Biochemist: The site on this target, a phosphagen kinase C-terminal domain-containing protein from Dialister, is mostly loops, with greasy side chains lying among charged and polar ones. How does a helical minibinder cover the former while accommodating the latter?

The target sequence is MTLQEILGNELPRWAQISKDDPVIFTRLALFRNIKSTRFPSMLQGSEKAKAAGKLDEAVRYINDHGFGPFIPYGMESLNEEERNVLSEKGFLPEEGRLLDGNSRLYLNEDGSLAIRTNVHDHLAFLGFSGGNTVFSLWKRTARLADEASDILDYAFDKEFGYLTASPQFTGSGMKMVSLLFLPGFALHDKIGSLSEFLELRGFHLSPAAGKADGRLPFYLLENTRSLGIREVDYVSELDKILQEITEEEKKLWKDTFQSSEEELRDRIWRALGTLKYARRMTREEALYLSGLIRMGINADMIPDEDGLTFYRLYSLIPDSQVALISHTAPDDRTAMEKWRSALLRDVLKNL

The starting binder is MSEEKRKNKEMYLAIKPMVIELFNFAKANKDDQKAVEAKRKELHKKLIESFDYSDMVESASVLMILIAGFIKKDPEIAKNKLETFIFLYKDV

Backbone model:
């Protein structure tokens, strides 16, 4: 995918999910640094430019060895809204102060892999998948890091593993974040016990919308442990955990739906009606209604022939994406709400 | 300033002295690994008792381990990790 296609909200095929999968997407970053070289934040102009040249050579090597083409994009020309869209999609960090003319983003054809250079770490190998596919995601992403190691001597310590800019990721050099849709766990008051179970195993569960709210059963699952663990063992454990969460969510949701079917069907139809006809839509209401649409897809009430209907809605909710598509000032709240409603109506126009 | 940014700044200002205290203690006692490890455990306990989970708290906890582990074998790595932590979190 090109940078312009991503900014224009073209949807990647990797985001396709089955109707009942609680794992919406997973984002993986593998951080690597050059041996005996300061982290990018501590490099001066010519030193950072020299590192950029060596990092670009490594990406060209990856391209020559069958993973490409990874196409380079400079980051200094991005405006704030473009950067915010890329951050929301997992390509850039939220904070932009480390982006300069020596920072680059490299994109592959299907948007499932990317390489970010000279931001926090010298290299971030990025992988994206929908559904419960974390092991294959890790294998594809790790292979990029392995190929680059033919050219680059990584900063690695025998005792502590990969040295990363943020101490948090030292060891495996791995950050993994999954977006989960867990209405069954939430409605049965099981989020708390799930959270405690996950903490014991080196994972953190938090509300994706900032607060624990039963109306918004979206959760972020993140790895919290990096030292003293082999990547393959940690990814294998996460894969097993996500399978168990998936099985339990399906059971809890089936029980909930069977006991409250008539009420839930009415709420889902009301959500569809509101999305199809509303002329103003806040970000919070859009996310709530989209969760109900996801429930409707699960219940075979709302068609999802390509597995992307929920992601089409979800990807258009953020202020950054609405502002970018509509060319609207983000602080013009009325125009933003009008445009958000129009974009979401268009997703659902044939229903 | 958002409430989240204000809370992050308050947390940073509380954590920074802890990681600096460990670095200074470890540097002064680099040949006494038992003393360095005891100090690390003391400050780690204070850290986790004072704050809930966050990226900054987790990074500070790992930073303490890295300071203790590198202070003798490669003190420049320990120093670089501390300086990078300070740079990354002072404006979060």
């Amino acid at each position: 995918m090109t940078l312009q296609e991503i900014l224009g909200n073209e949807l990647p095929r990797w985001a396709q999910i089955s109707k009942d999968d609680p794992v919406i997407f997973t984002r993986l970053a593998l951080f690597r640094n050059i041996k005996s070289t300061r982290f990018p934040s501590m490099l001066q102009g010519s030193e950072k430019a020299k590192a950029a040249g060596k990092l670009d050579e490594a990406v060209r090597y990856i391209n020559d060895h069958g993973f490409g083409p990874f196409i380079p994009y400079g980051m200094e020309s991005l405006n704030e809204e473009e950067r915010n869209v890329l951050s929301e999609k997992g390509f850039l960090p939220e904070e932009g102060r480390l982006l300069d003319g020596n920072s680059r983003l490299y994109l592959n054809e299907d948007g499932s892999l990317a390489i970010r250079t000279n931001v926090h770490d010298h290299l971030a190998f990025l992988g994206f998948s929908g559904g419960n596919t974390v092991f294959s995601l890790w294998k594809r992403t790790a292979r990029l890091a392995d190929e680059a190691s033919d050219i680059l001597d990584y900063a690695f310590d025998k005792e502590f593993g990969y040295l990363t800019a943020s101490p948090q990721f030292t060891g495996s050099g791995m950050k993994m974040v999954s977006l989960l849709f867990l209405p069954g766990f939430a409605l049965h008051d099981k989020i708390g016990s799930l959270s405690e179970f996950l903490e014991l195993r080196g994972f953190h569960l938090s509300p994706a919308a900032g607060k624990a709210d039963g109306r918004l059963p979206f959760y972020l699952l993140e790895n919290t442990r990096s030292l003293g663990i082999r990547e393959v063992d940690y990814v294998s454990e996460l894969d097993k955990i996500l399978q168990e969460i998936t099985e339990e969510e399906k059971k809890l949701w089936k029980d909930t739906f069977q006991s409250s079917e008539e009420e839930l069907r009415d709420r889902i139809w009301r959500a569809l009606g509101t999305l199809k006809y509303a002329r103003r839509m806040t970000r919070e209401e859009a996310l709530y209604l989209s969760g109900l649409i996801r429930m409707g897809i699960n219940a075979d009430m709302i068609p999802d022939e390509d597995g992307l209907t929920f992601y089409r809605l979800y990807s258009l909710i953020p202020d950054s994406q609405v502002a970018l598509i509509s060319h609207t000032a983000p602080d013009d709240r009325t125009a933003m709400e009008k445009w958000r409603s129009a974009l979401l109506r268009d997703v659902l126009k044939n229903l | 300033m958002s409430e989240e940014k204000r809370k992050n700044k308050e947390m940073y200002l509380a954590i920074k002295p802890m990681v600096i205290e460990l670095f200074n203690f470890a540097k002064a006692n680099k040949d006494d690994q038992k003393a360095v490890e005891a100090k690390r455990k003391e400050l780690h306990k204070k850290l986790i008792e004072s704050f809930d989970y966050s990226d900054m708290v987790e990074s500070a906890s790992v930073l303490m381990i890295l300071i203790a582990g590198f202070i003798k074998k490669d003190p420049e790595i320990a120093k670089n990790k501390l300086e990078t932590f300070i740079f990354l979190y002072k404006d979060v």

Structural biologist: It rests mainly its third and fourth helices against the site. None of these binders has been made or assayed, so every structure and binding effect here is a prediction.

Biochemist: The first candidate is S59D, in the binder's third helix. What does the serine touch?

Structural biologist: It hydrogen-bonds to the target's S166 and lies against P167. The swap is expected to enhance affinity, and it joins the baseline. Aspartate keeps those contacts and adds hydrogen bonds to the side chain and backbone of the target's Q168. A carboxylate is a good acceptor, which probably explains the gain, even though the binder's D55 and V62 each give up some packing.

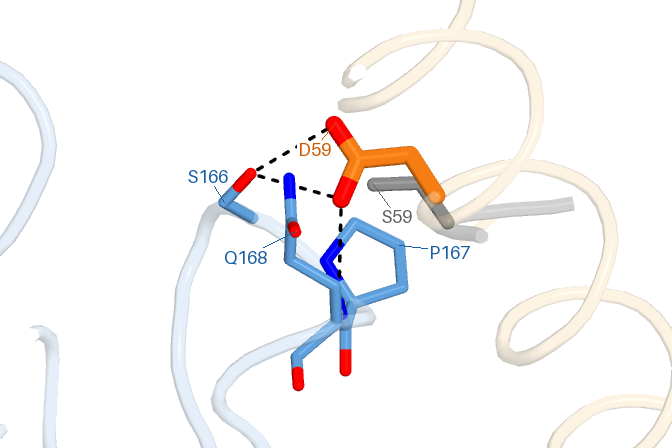
Close-up of S59D by the target's S166, P167 and Q168, with the old side chain gray, the new one orange and target residues blue. In every panel, a dashed line is a polar contact in that particular model; the text counts only contacts that most of the models share.

Biochemist: What about G69A, farther along that helix?

Structural biologist: The glycine only grazes the target's F160. With alanine, predicted binding is sharply reduced, so glycine stays. The new methyl group does meet F160, but the binder's F70 loses the target's L163. There may be too little room here for even a small side chain.

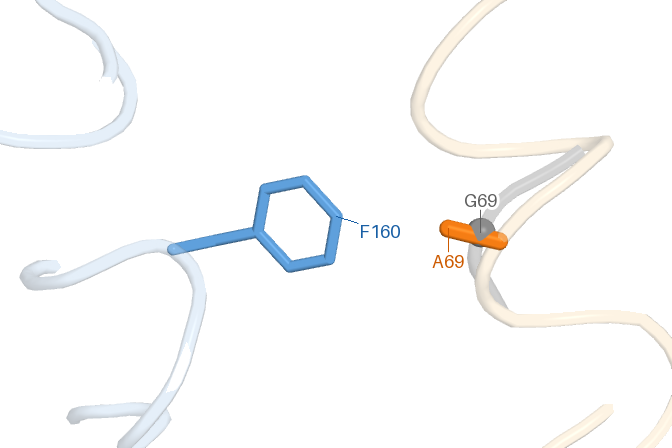
G69A beside the target's F160.

Biochemist: And K73E, in the loop after the helix?

Structural biologist: The lysine forms salt bridges with the target's D157 and E159. Reversing its charge is expected to reduce affinity, and the baseline stands. Glutamate finds no lasting partner, presumably because an acid facing acids trades attraction for repulsion.

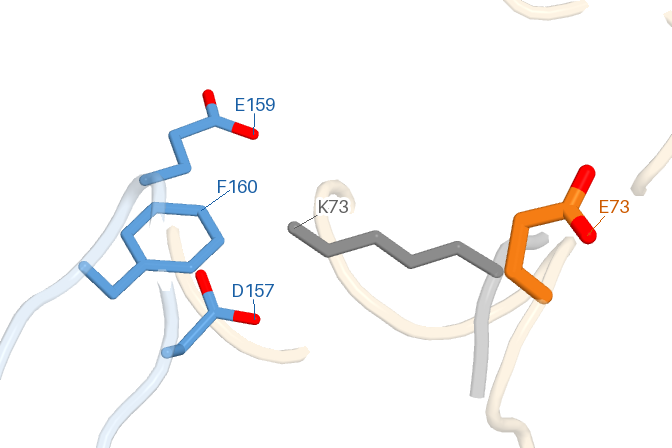
K73E with the target's D157, E159 and F160.

Biochemist: How does E76N fare, in the binder's fourth helix?

Structural biologist: The glutamate has no persistent contact with the target. Predicted binding is reduced, so the swap is dropped. Asparagine has no such contact either, leaving the result unexplained by the interface. Weaker helix formation or lost long-range attraction is possible, but both are guesses.

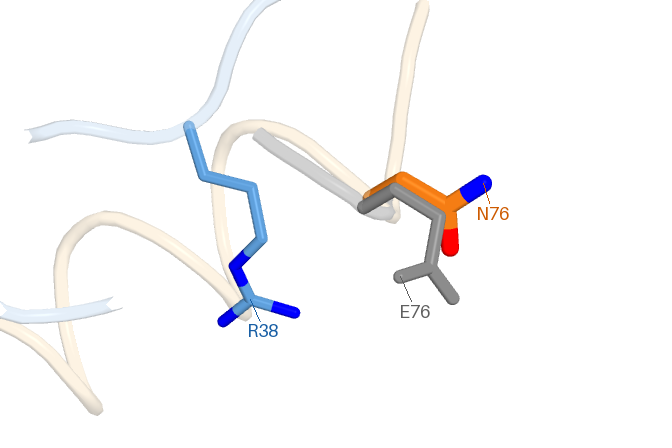
E76N and the target's R38.

Biochemist: What happens with K81F, on the same helix?

Structural biologist: The lysine rests on the target's F39 and hydrogen-bonds to T170 and the backbone of T164. Predicted binding is greatly improved, and the baseline now carries both S59D and K81F. The ring gives up those hydrogen bonds and packs against F39 and L163. The binder's I77, N80 and L88 also gain contacts, with the target's L163, R38 and L98 respectively. This spot probably suits a hydrophobic group better than a charge that must shed water.

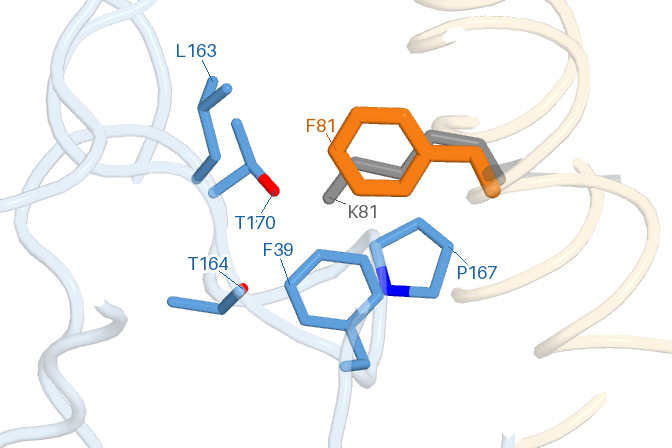
K81F among the target's F39, L163, T164, P167 and T170.

Biochemist: Then take F81L at that position.

Structural biologist: It replaces the ring lying against the target's F39 and L163. Predicted binding is essentially unchanged, and phenylalanine is retained. Leucine holds F39 but not L163, while the binder's L66 and N80 lose some packing. That suggests the gain over lysine comes from hydrophobic character, with no strict need for a ring.

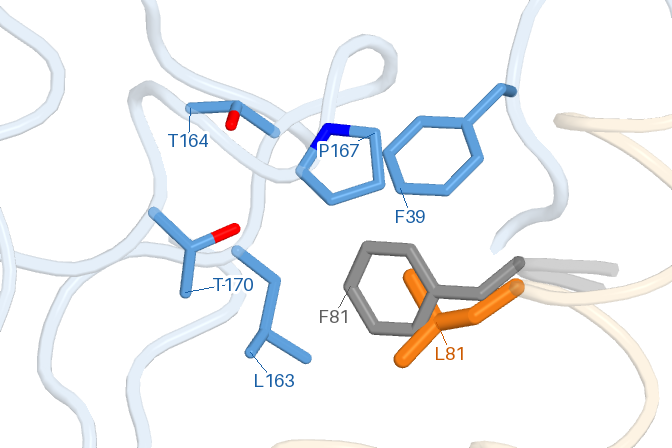
F81L among the target's F39, L163, T164, P167 and T170.

Biochemist: Back on the third helix, what does L63Y do?

Structural biologist: The leucine sits against the target's P167. Tyrosine is expected to reduce affinity substantially and is not kept. It still touches P167 and adds a hydrogen bond to the backbone of A165. However, the binder's E58 comes away from Q168, and D59 loses its packing on S166 and its bond to the Q168 backbone. The larger group may unseat this stretch of helix.

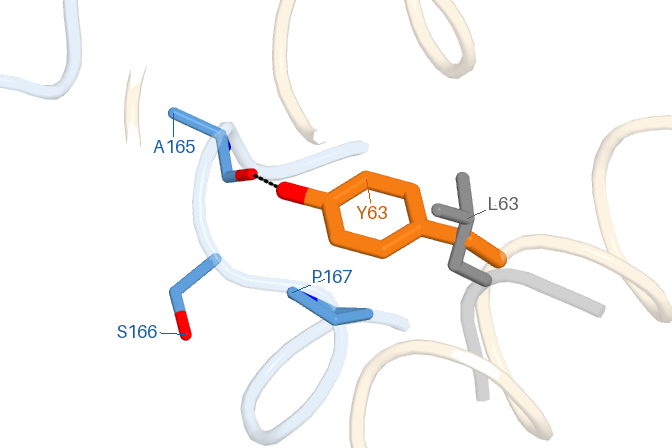
L63Y near the target's A165, S166 and P167.

Biochemist: And L66F, a turn away?

Structural biologist: That leucine nestles against the target's F160, P167 and T170. Predicted binding is much reduced, so the baseline keeps leucine. Phenylalanine retains those partners and reaches L227 too, but the binder's F70 loses L163 and N80 loses R38. The extra bulk seems to disturb packing elsewhere.

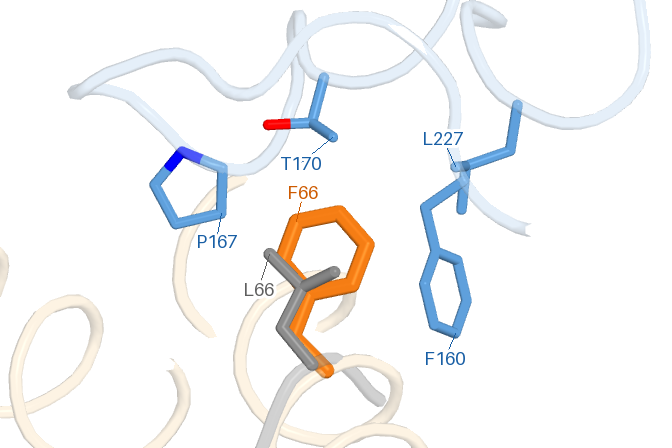
L66F with the target's F160, P167, T170 and L227.

Biochemist: How about L63F?

Structural biologist: Again the swap replaces the leucine on the target's P167. A large drop in affinity is expected, and the baseline is unaltered. The ring touches P167, but the binder's E58 and D59 lose the same contacts as with tyrosine. That points to the ring's poor fit, more than to tyrosine's hydroxyl.

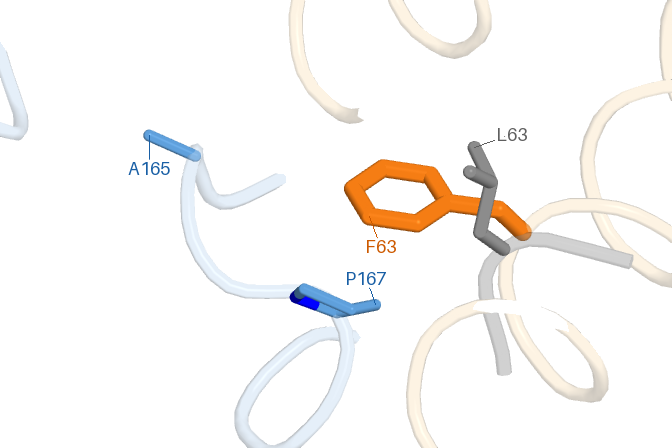
L63F by the target's A165 and P167.

Biochemist: What does the candidate with F70N show?

Structural biologist: The binder's F70, in the third helix, spreads over the target's D157, F160 and L163. With asparagine, predicted binding is strongly reduced, so F70 remains. The small amide only brushes D157 and F160, and the binder's I77 and N80 lose L163 and R38. A broad nonpolar face is probably needed to cover this patch.

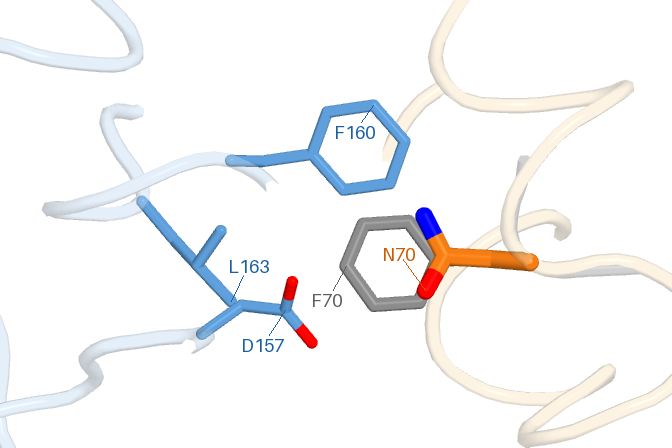
F70N facing the target's D157, F160 and L163.

Biochemist: And L63I?

Structural biologist: It exchanges the leucine against the target's P167 for its isomer. This is expected to reduce affinity markedly, and leucine stays. Isoleucine still meets P167, so the contacts don't explain the loss. Since the rings also fare badly, the position may depend on leucine's particular shape as well as its size.

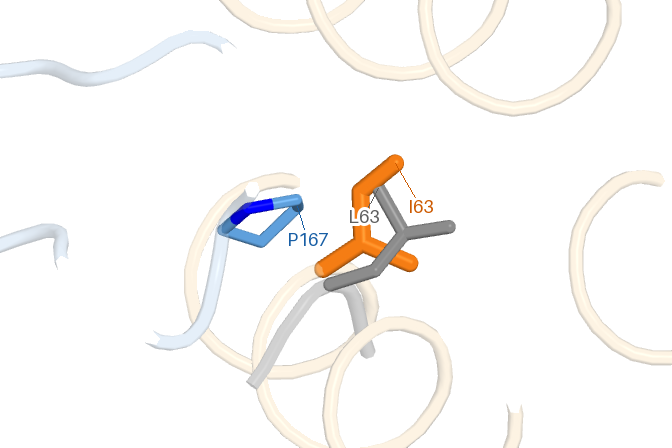
L63I next to the target's P167.

Biochemist: What about the same exchange as L66I?

Structural biologist: Here the leucine touches the target's F160, P167 and T170. Predicted binding is about the same, and the swap is not adopted. Isoleucine keeps P167 and T170 but lets go of F160. The binder's F81 picks up T164 and P167, while T84 loses A165. Position 66 apparently tolerates different branching more readily than an aromatic ring.

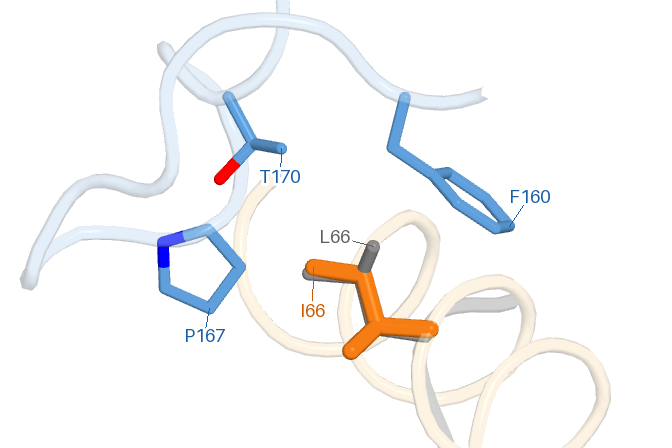
L66I with the target's F160, P167 and T170.

Biochemist: How does E58Y turn out, earlier in that helix?

Structural biologist: The glutamate leans on the target's Q168. No appreciable change in affinity is expected, so the baseline holds. Tyrosine keeps Q168, packs against T224 and hydrogen-bonds to its backbone. Those gains may simply offset the cost of holding a large side chain in place.

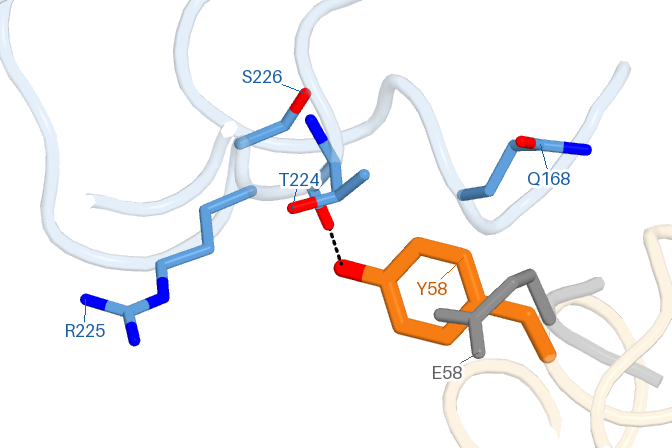
E58Y near the target's Q168, T224, R225 and S226.

Biochemist: Which design comes out best overall?

Structural biologist: The one with S59D and K81F. Its interface is modelled with confidence, and its predicted binding is greatly improved over the start.

Its sequence is MSEEKRKNKEMYLAIKPMVIELFNFAKANKDDQKAVEAKRKELHKKLIESFDYSDMVEDASVLMILIAGFIKKDPEIAKNFLETFIFLYKDV

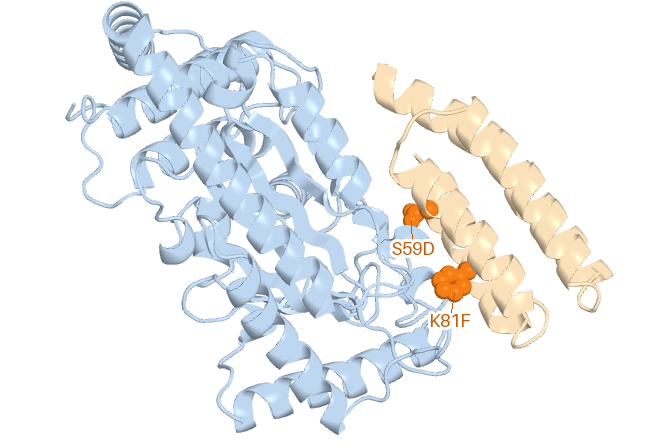
The whole final complex, with the target pale blue, the binder pale orange and the side chains that differ from the start as orange spheres.

Biochemist: So what does this target want from a binder?

Structural biologist: The predictions favor a closely fitted hydrophobic core. On the binder, that means leucine at 63 against the target's P167, leucine or isoleucine at 66, phenylalanine at 70 over F160 and L163, and phenylalanine or leucine at 81 against F39. Around it, they favor aspartate at 59 for the target's S166 and Q168, lysine at 73 for D157 and E159, and glutamate over asparagine at 76. The binder's F87, L88 and D91 also engage the target around R97, though no swap probes them.

The predictions argue against rings at 63 or 66, isoleucine at 63, even a methyl at 69, a small polar group at 70, an acid at 73 and lysine at 81. They favor new contacts only where the neighboring fit largely survives.